The target was the putative catalytic core domain of a MazG NTP pyrophosphohydrolase: MSINNLEVFEVARIADSLTHLQATIYRGNVEAGWWKNIATGVAHPRGDVTLILSKLALVHSEVSEAVEGVRKGLLDDHLKERPMAEVELADAIIRAFDLAGHEGWDLAGAIIEKLYYNSKRADHKIENRMAEGGKKA

The starting design was a 69-residue minibinder: SMLDTMERVVRNMSREIKYEFREYVIEKLEELEAAGDPEYAEEIRFLRELLRRMNRILAEDEAEGGEEQ

Co-folded model of the target and the binder:
């Protein structure tokens, strides 16, 4: 079911849940001291390009580990009943929400807007492929 | 609240998508009101208030966008 077919109330629940998840992840990491300079106790500023790029590199590293997990059929070292790729993708998502929380990004809103936009694009592609005589599956 | 969350989400949408999403909300509200099923009463109240907030947001955008005319 595309997001265009979801009831608005369901869309609101998704947005609210993602907003809460972001806040929960970020607040936990703030309380653990991950968003301040250890030596000075001073909170890291928003918009620090070097810091943002380093956090994005960590997200990328989790995806790379997920690729390895798939290629080798591995289970996670710590959550041993789960595929490694499943856990590494979860880690990537957690890191992405943490960064968004620090930067004040509306990640939930961006996801909803992209899902709506992508739904319209996918519908258009399917119609075009069928009109062209099914050259592609 | 979910209303406060959705107000933020709508405010951050591009103007084109704000208008399209409002049409979607209007269509769903009309559909539920026409059904007349008391089970939808809470959702109808939510959609009415969301629509009021969306109309306010778009009015604010048009007032600010008057400089673009």
């Amino acid at each position: 079911m595309s997001i265009n077919n979801l009831e608005v109330f369901e869309v609101a629940r998704i947005a609210d849940s993602l907003t809460h998840l972001q806040a929960t992840i970020y607040r936990g990491n703030v309380e653990a001291g991950w968003w301040k300079n250890i030596a000075t106790g001073v909170a890291h500023p928003r918009g620090d390009v070097t810091l943002i790029l380093s956090k994005l590199a960590l997200v990328h590293s989790e995806v790379s580990e997920a690729v390895e997990g798939v290629r080798k059929g591995l289970l996670d070292d710590h959550l041993k009943e789960r595929p490694m790729a499943e856990v590494e993708l979860a880690d990537a998502i957690i890191r992405a929400f943490d960064l968004a929380g620090h930067e004040g990004w509306d990640l939930a809103g961006a996801i909803i807007e992209k899902l709506y936009y992508n739904s319209k694009r996918a519908d258009h592609k399917i119609e075009n492929r069928m009109a062209e005589g099914g050259k592609k599956a | 609240s979910m209303l406060d969350t959705m107000e933020r989400v709508v405010r951050n949408m591009s103007r084109e998508i704000k208008y399209e999403f409002r049409e979607y909300v209007i269509e769903k509200l009309e559909e539920l009101e026409a059904a007349g099923d008391p089970e939808y009463a809470e959702e109808i109240r939510f959609l009415r208030e969301l629509l009021r907030r969306m109309n306010r947001i778009l009015a604010e955008d048009e007032a600010e966008g008057g400089e673009e005319q």

The largely helical site had a hydrophobic patch at target Val8, Phe9 and Ala12, met by all three binder helices. The target also offered acidic Glu7, Asp16, Asp106 and Glu113, aromatic Tyr116 and basic Lys120. All structures and outcomes here were computed, not measured. Each mutant was made from, and compared with, the best design so far, the incumbent.

With methionine 2 changed to leucine, the binder likely ranked alongside the incumbent. This helix 1 residue still lay against target Phe9, Arg13 and Asp16 but left Ala12, while binder Met6 reached target Val11, perhaps compensating. Methionine stayed.

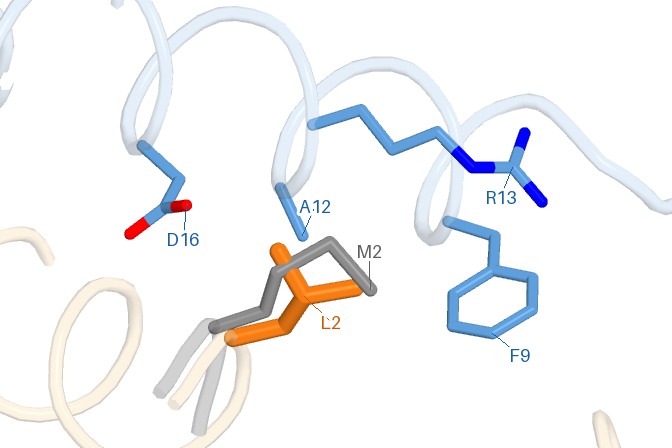
Methionine 2 (gray) to leucine (orange), with target Phe9, Ala12, Arg13 and Asp16 (blue). Dashes in these pictures mark polar contacts in a single prediction; the text goes by what most predictions agree on, which may be fewer bonds.

Changing tyrosine 24 to lysine, in helix 2, produced tighter predicted binding and a new incumbent. Tyrosine had hydrogen-bonded to the backbone of target Asn4 and Leu6; lysine kept the Asn4 bond and leaned on Tyr116. The benefit may have arisen nearby, as binder Phe21 met target Val8 and Tyr116, and binder Glu16 paired with target Lys120.

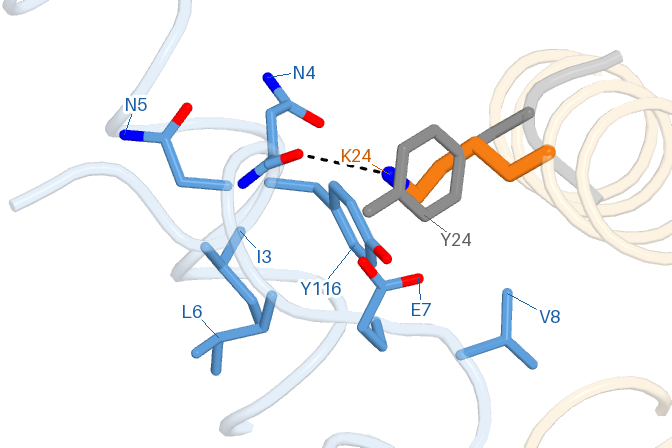
Tyrosine 24 to lysine, with target Asn4, Leu6, Val8 and Tyr116.

The verdict on lysine 28 to asparagine was likely better binding, and the swap was kept. A salt bridge from helix 2 to target Glu7 gave way to contact with Val8 and a hydrogen bond to its backbone. A short amide apparently suited this spot better than a long cation.

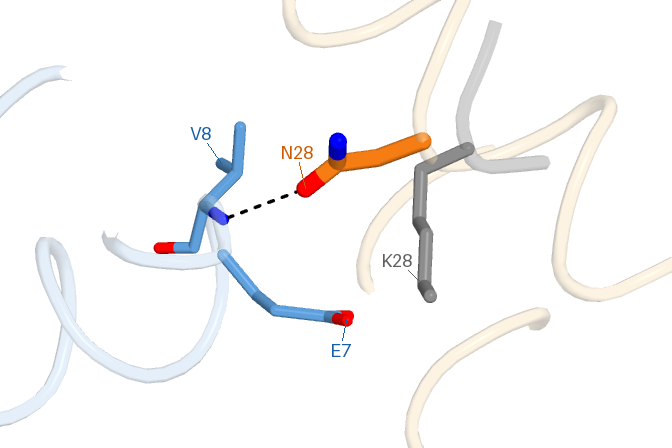
Lysine 28 to asparagine, with target Glu7 and Val8.

Swapping phenylalanine 46 to valine left a weaker predicted binder. From helix 3 the ring had spanned target Phe9 and Ala12, whereas valine reached only Phe9, probably leaving the hydrophobic patch less well covered.

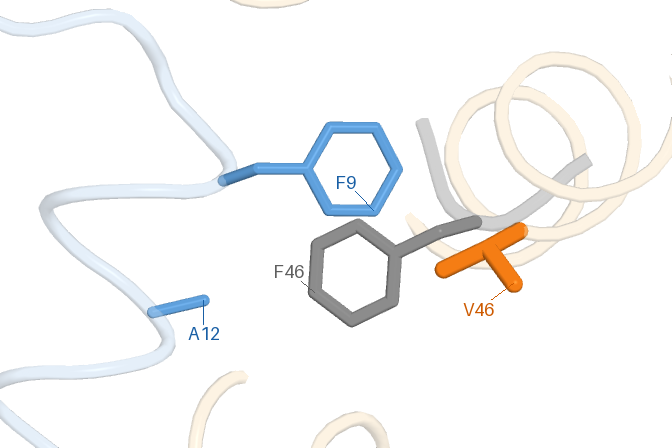
Phenylalanine 46 to valine, with target Phe9 and Ala12.

For asparagine 12 to arginine, the computed outcome was flat, and the incumbent stood. The hydrogen bond from helix 1 to target Asp106 disappeared, as did one from binder Ser14 to target Glu113. The contacts did not explain this tolerance.

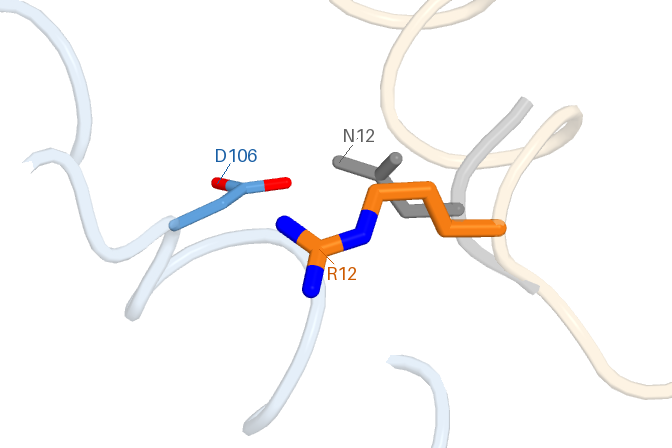
Asparagine 12 to arginine, with target Asp106.

With threonine 5 changed to histidine and arginine 8 to glutamine, both in helix 1, the mutant likely ranked far below the incumbent. Histidine retained a hydrogen bond to target Asp16, but glutamine lost arginine's salt bridge to Asp106 and hydrogen bond to Thr19. That loss was a plausible cause, though neither swap was tested alone.

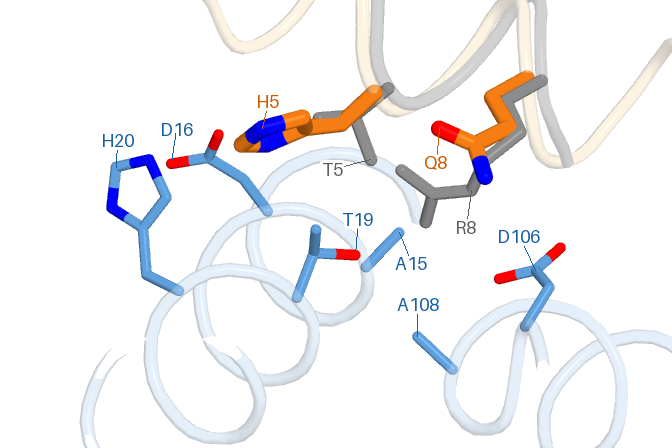
Threonine 5 to histidine and arginine 8 to glutamine, with target Asp16, Thr19 and Asp106.

Serine 1 to alanine with serine 14 to asparagine produced weaker modelled binding. Binder residue 1 only grazed target Asp16 either way. Loop residue 14 kept its backbone hydrogen bond to target Glu113 but lost the side-chain one, suggesting that a small hydroxyl fitted this carboxylate better.

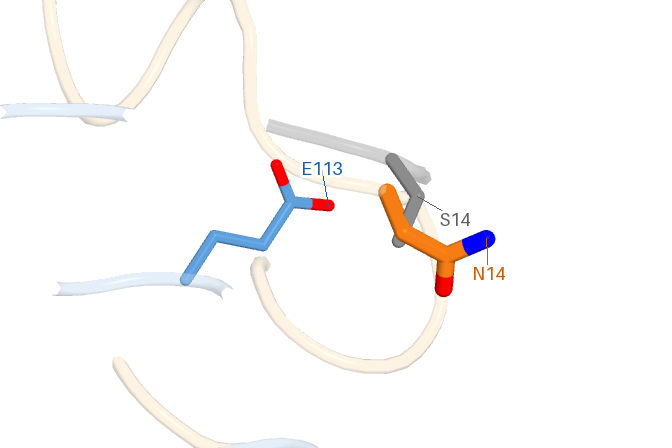
Serine 14 to asparagine, with target Glu113.

For glutamate 16 to glutamine with leucine 47 to valine, the verdict was likely no change, and neither was kept. Glutamine gave up the salt bridge to target Lys120. Valine, in helix 3, still touched target Val8, although binder Phe21 no longer did.

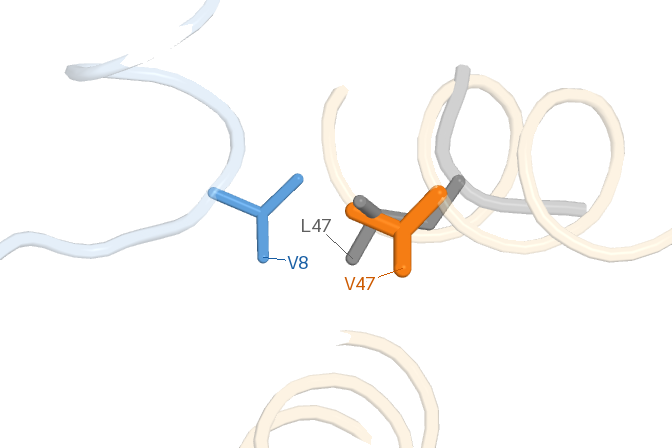
Leucine 47 to valine, with target Val8.

Swapping glutamate 20 to glutamine and tyrosine 40 to lysine gave a stronger predicted binder, and both were carried forward. Glutamine, in helix 2, surrendered a salt bridge to target Lys120, the loop lysine only brushed target Glu7, and binder Ile17 gained contact with target Tyr117. A less negative binder may have suited this acidic site, but neither swap could be credited separately.

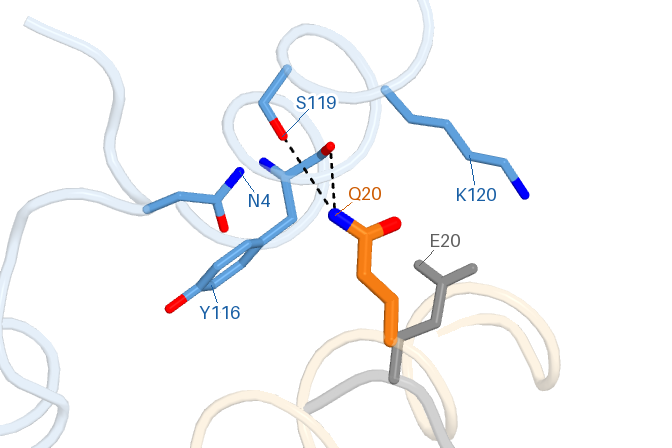
Glutamate 20 to glutamine, with target Asn4, Tyr116, Ser119 and Lys120.

For methionine 13 to valine with leucine 50 to alanine, the computed outcome was strongly negative. The loop methionine had rested on target Glu113, and the helix 3 leucine had skimmed target Val8. The mutant could not be placed reliably on the target, so its contacts were unknown.

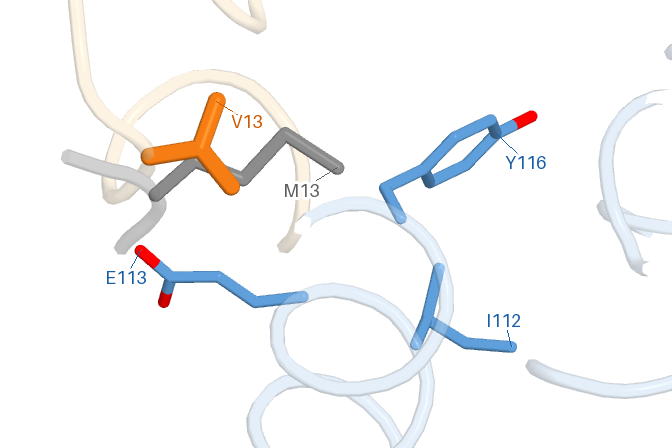
Methionine 13 to valine, with target Ile112, Glu113 and Tyr116.

With serine 14 changed to alanine and lysine 24 to tryptophan, the binder likely ranked below the incumbent. Alanine lacked the hydroxyl that had bonded to target Glu113. Tryptophan spread over target Ile3, Asn4, Val8, Val11 and Tyr116, but the bond to the Asn4 backbone vanished, along with the packing of binder Phe21. The added bulk apparently did not repay these losses.

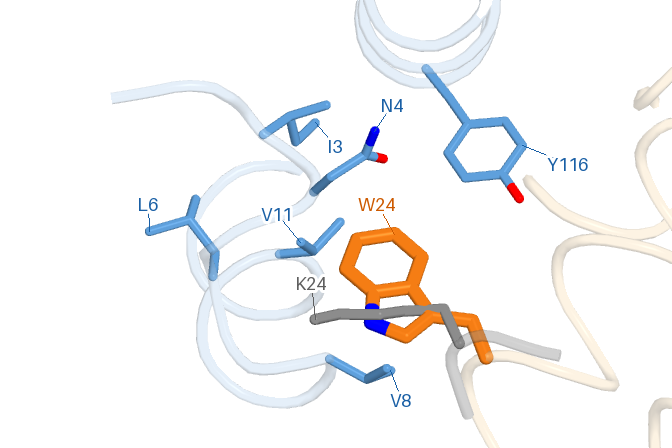
Lysine 24 to tryptophan, with target Ile3, Asn4, Val8, Val11 and Tyr116.

Arginine 8 to lysine with lysine 24 to arginine produced essentially unaltered predicted binding, and the pair was set aside. Binder Lys8 still touched target Asp106 but lost the salt bridge and the Thr19 hydrogen bond, while binder Arg24 added a bond to the backbone of target Leu6. A loss and a gain may have cancelled.

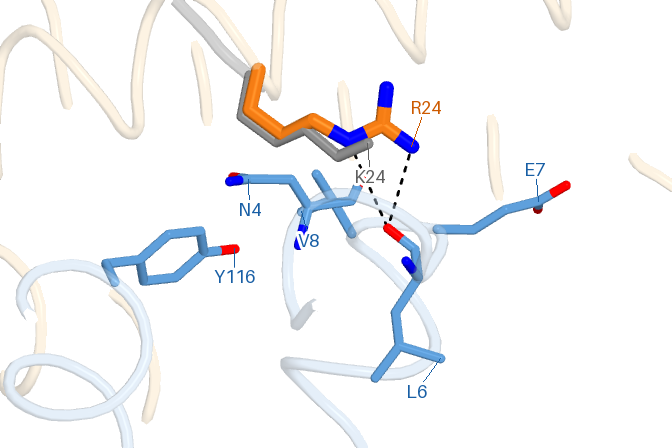
Lysine 24 to arginine, with target Asn4, Leu6 and Tyr116.

The verdict on asparagine 28 to arginine was likely much worse binding. Like the earlier lysine, arginine formed a salt bridge with target Glu7 but neither touched Val8 nor bonded to its backbone. Charge pairing again seemed a poor substitute for the amide's close fit.

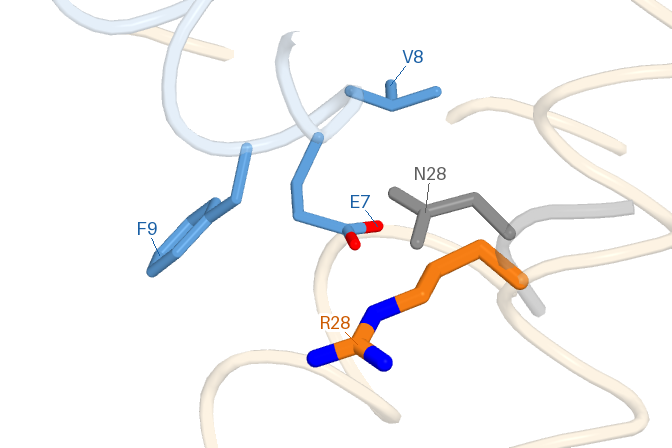
Asparagine 28 to arginine, with target Glu7, Val8 and Phe9.

Swapping methionine 13 to valine on its own left a far weaker predicted binder. Valine still touched target Glu113, but the side chains of binder Asn12 and Ser14 lost their hydrogen bonds, and binder Ile17 left target Tyr117. The short, branched residue may have distorted the loop, which could also account for its earlier result alongside leucine 50 to alanine.

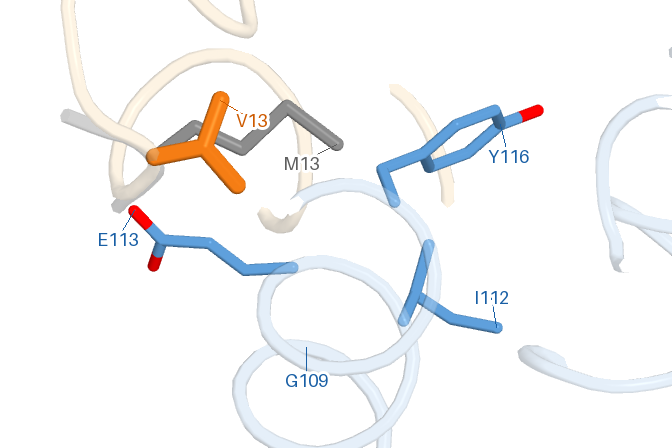
Methionine 13 to valine, with target Gly109, Ile112, Glu113 and Tyr116.

For phenylalanine 46 to tyrosine, the computed outcome was negative. Both rings covered target Phe9 and Ala12, so the contacts offered no explanation; burying a hydroxyl against a nonpolar surface may have been costly.

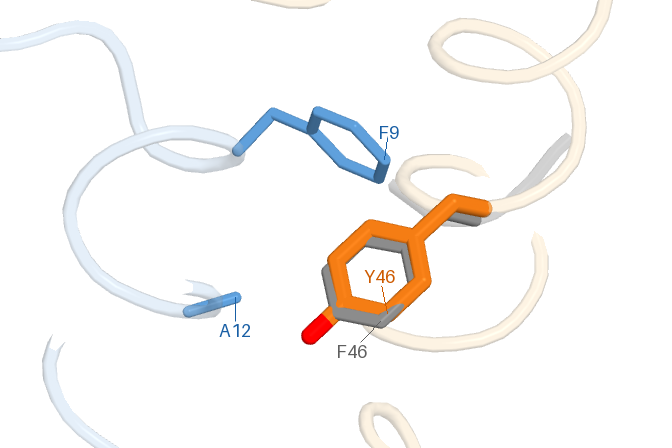
Phenylalanine 46 to tyrosine, with target Phe9 and Ala12.

With phenylalanine 46 changed to leucine, the mutant likely ranked below the incumbent. Like valine, leucine held target Phe9 and missed Ala12. Taken together, the variants suggested that this position needed both reach and a wholly nonpolar side chain.

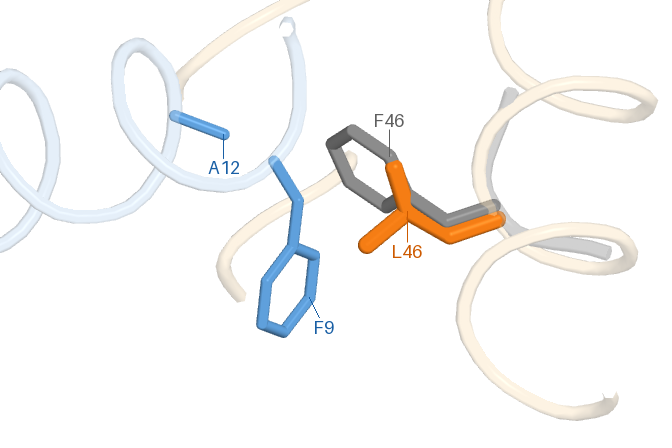
Phenylalanine 46 to leucine, with target Phe9 and Ala12.

Lysine 24 to arginine alone produced tighter predicted binding and a new incumbent. Arginine, with its several donors, bonded to the backbone of both target Asn4 and Leu6, and binder Val9 gained contact with target Ile112. This implied that lysine at binder position 8 had masked the benefit earlier.

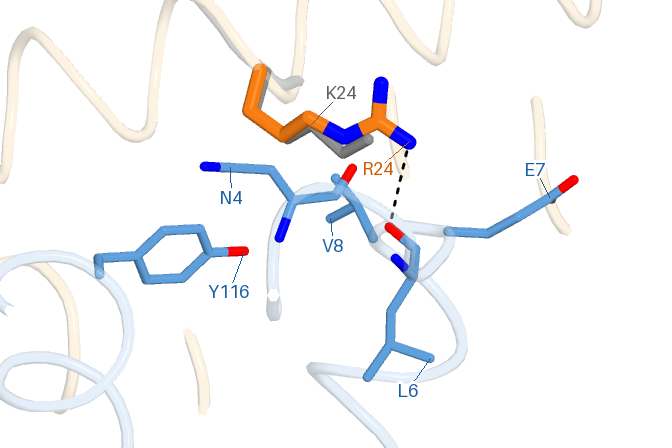
Lysine 24 to arginine, with target Asn4, Leu6 and Tyr116.

Swapping arginine 24 to methionine left a much weaker predicted binder. Methionine lay against target Asn4 and Tyr116 but could not donate hydrogen bonds to the backbone, probably the main cost. Binder Val9, Ile17 and Gln20 also lost contacts with target Ile112, Tyr117 and the Tyr116 backbone, respectively.

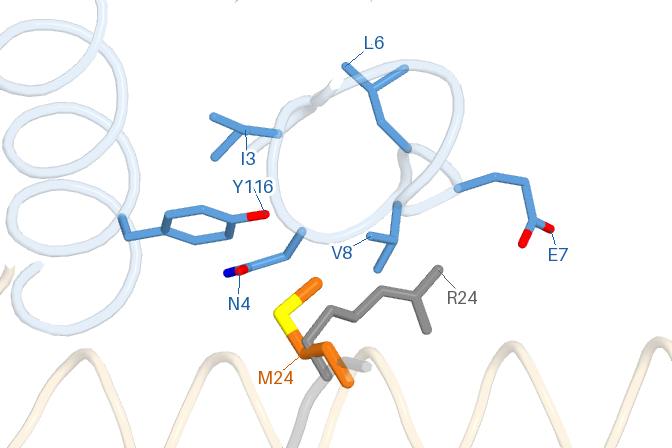
Arginine 24 to methionine, with target Asn4, Leu6 and Tyr116.

The best design overall, predicted to bind far better than the start, carried Gln20, Arg24, Asn28 and Lys40: SMLDTMERVVRNMSREIKYQFRERVIENLEELEAAGDPEKAEEIRFLRELLRRMNRILAEDEAEGGEEQ

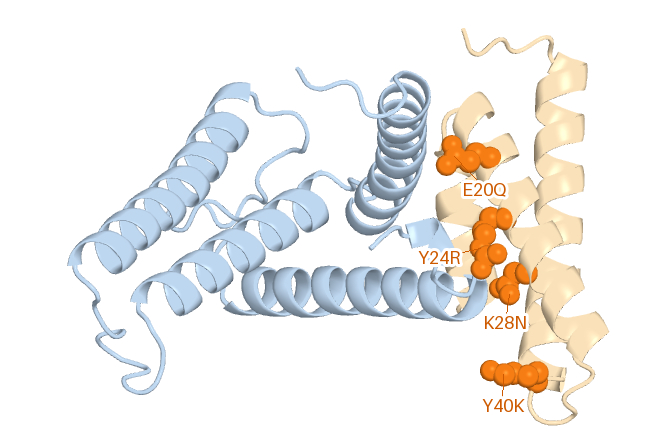
The final complex, with the target pale blue, the binder pale orange and side chains that differ from the start as orange spheres.

The predictions favored a binder that hydrogen-bonded to the target's backbone at Asn4, Leu6 and Val8. Binder position 28 did best with a short amide, and position 24 with arginine. Tyrosine there reached the same backbone partners yet ranked lower, so charge or room for binder Phe21 probably mattered too. The models also favored binder Phe46 over the hydrophobic patch, Met13 in the loop and, as a pair, Gln20 and Lys40. Less direct evidence supported arginine at position 8 facing target Asp106 and serine at 14 facing target Glu113. The choices to avoid were long cations at 28, methionine at 24, valine at 13, and smaller or hydroxyl-bearing side chains at 46.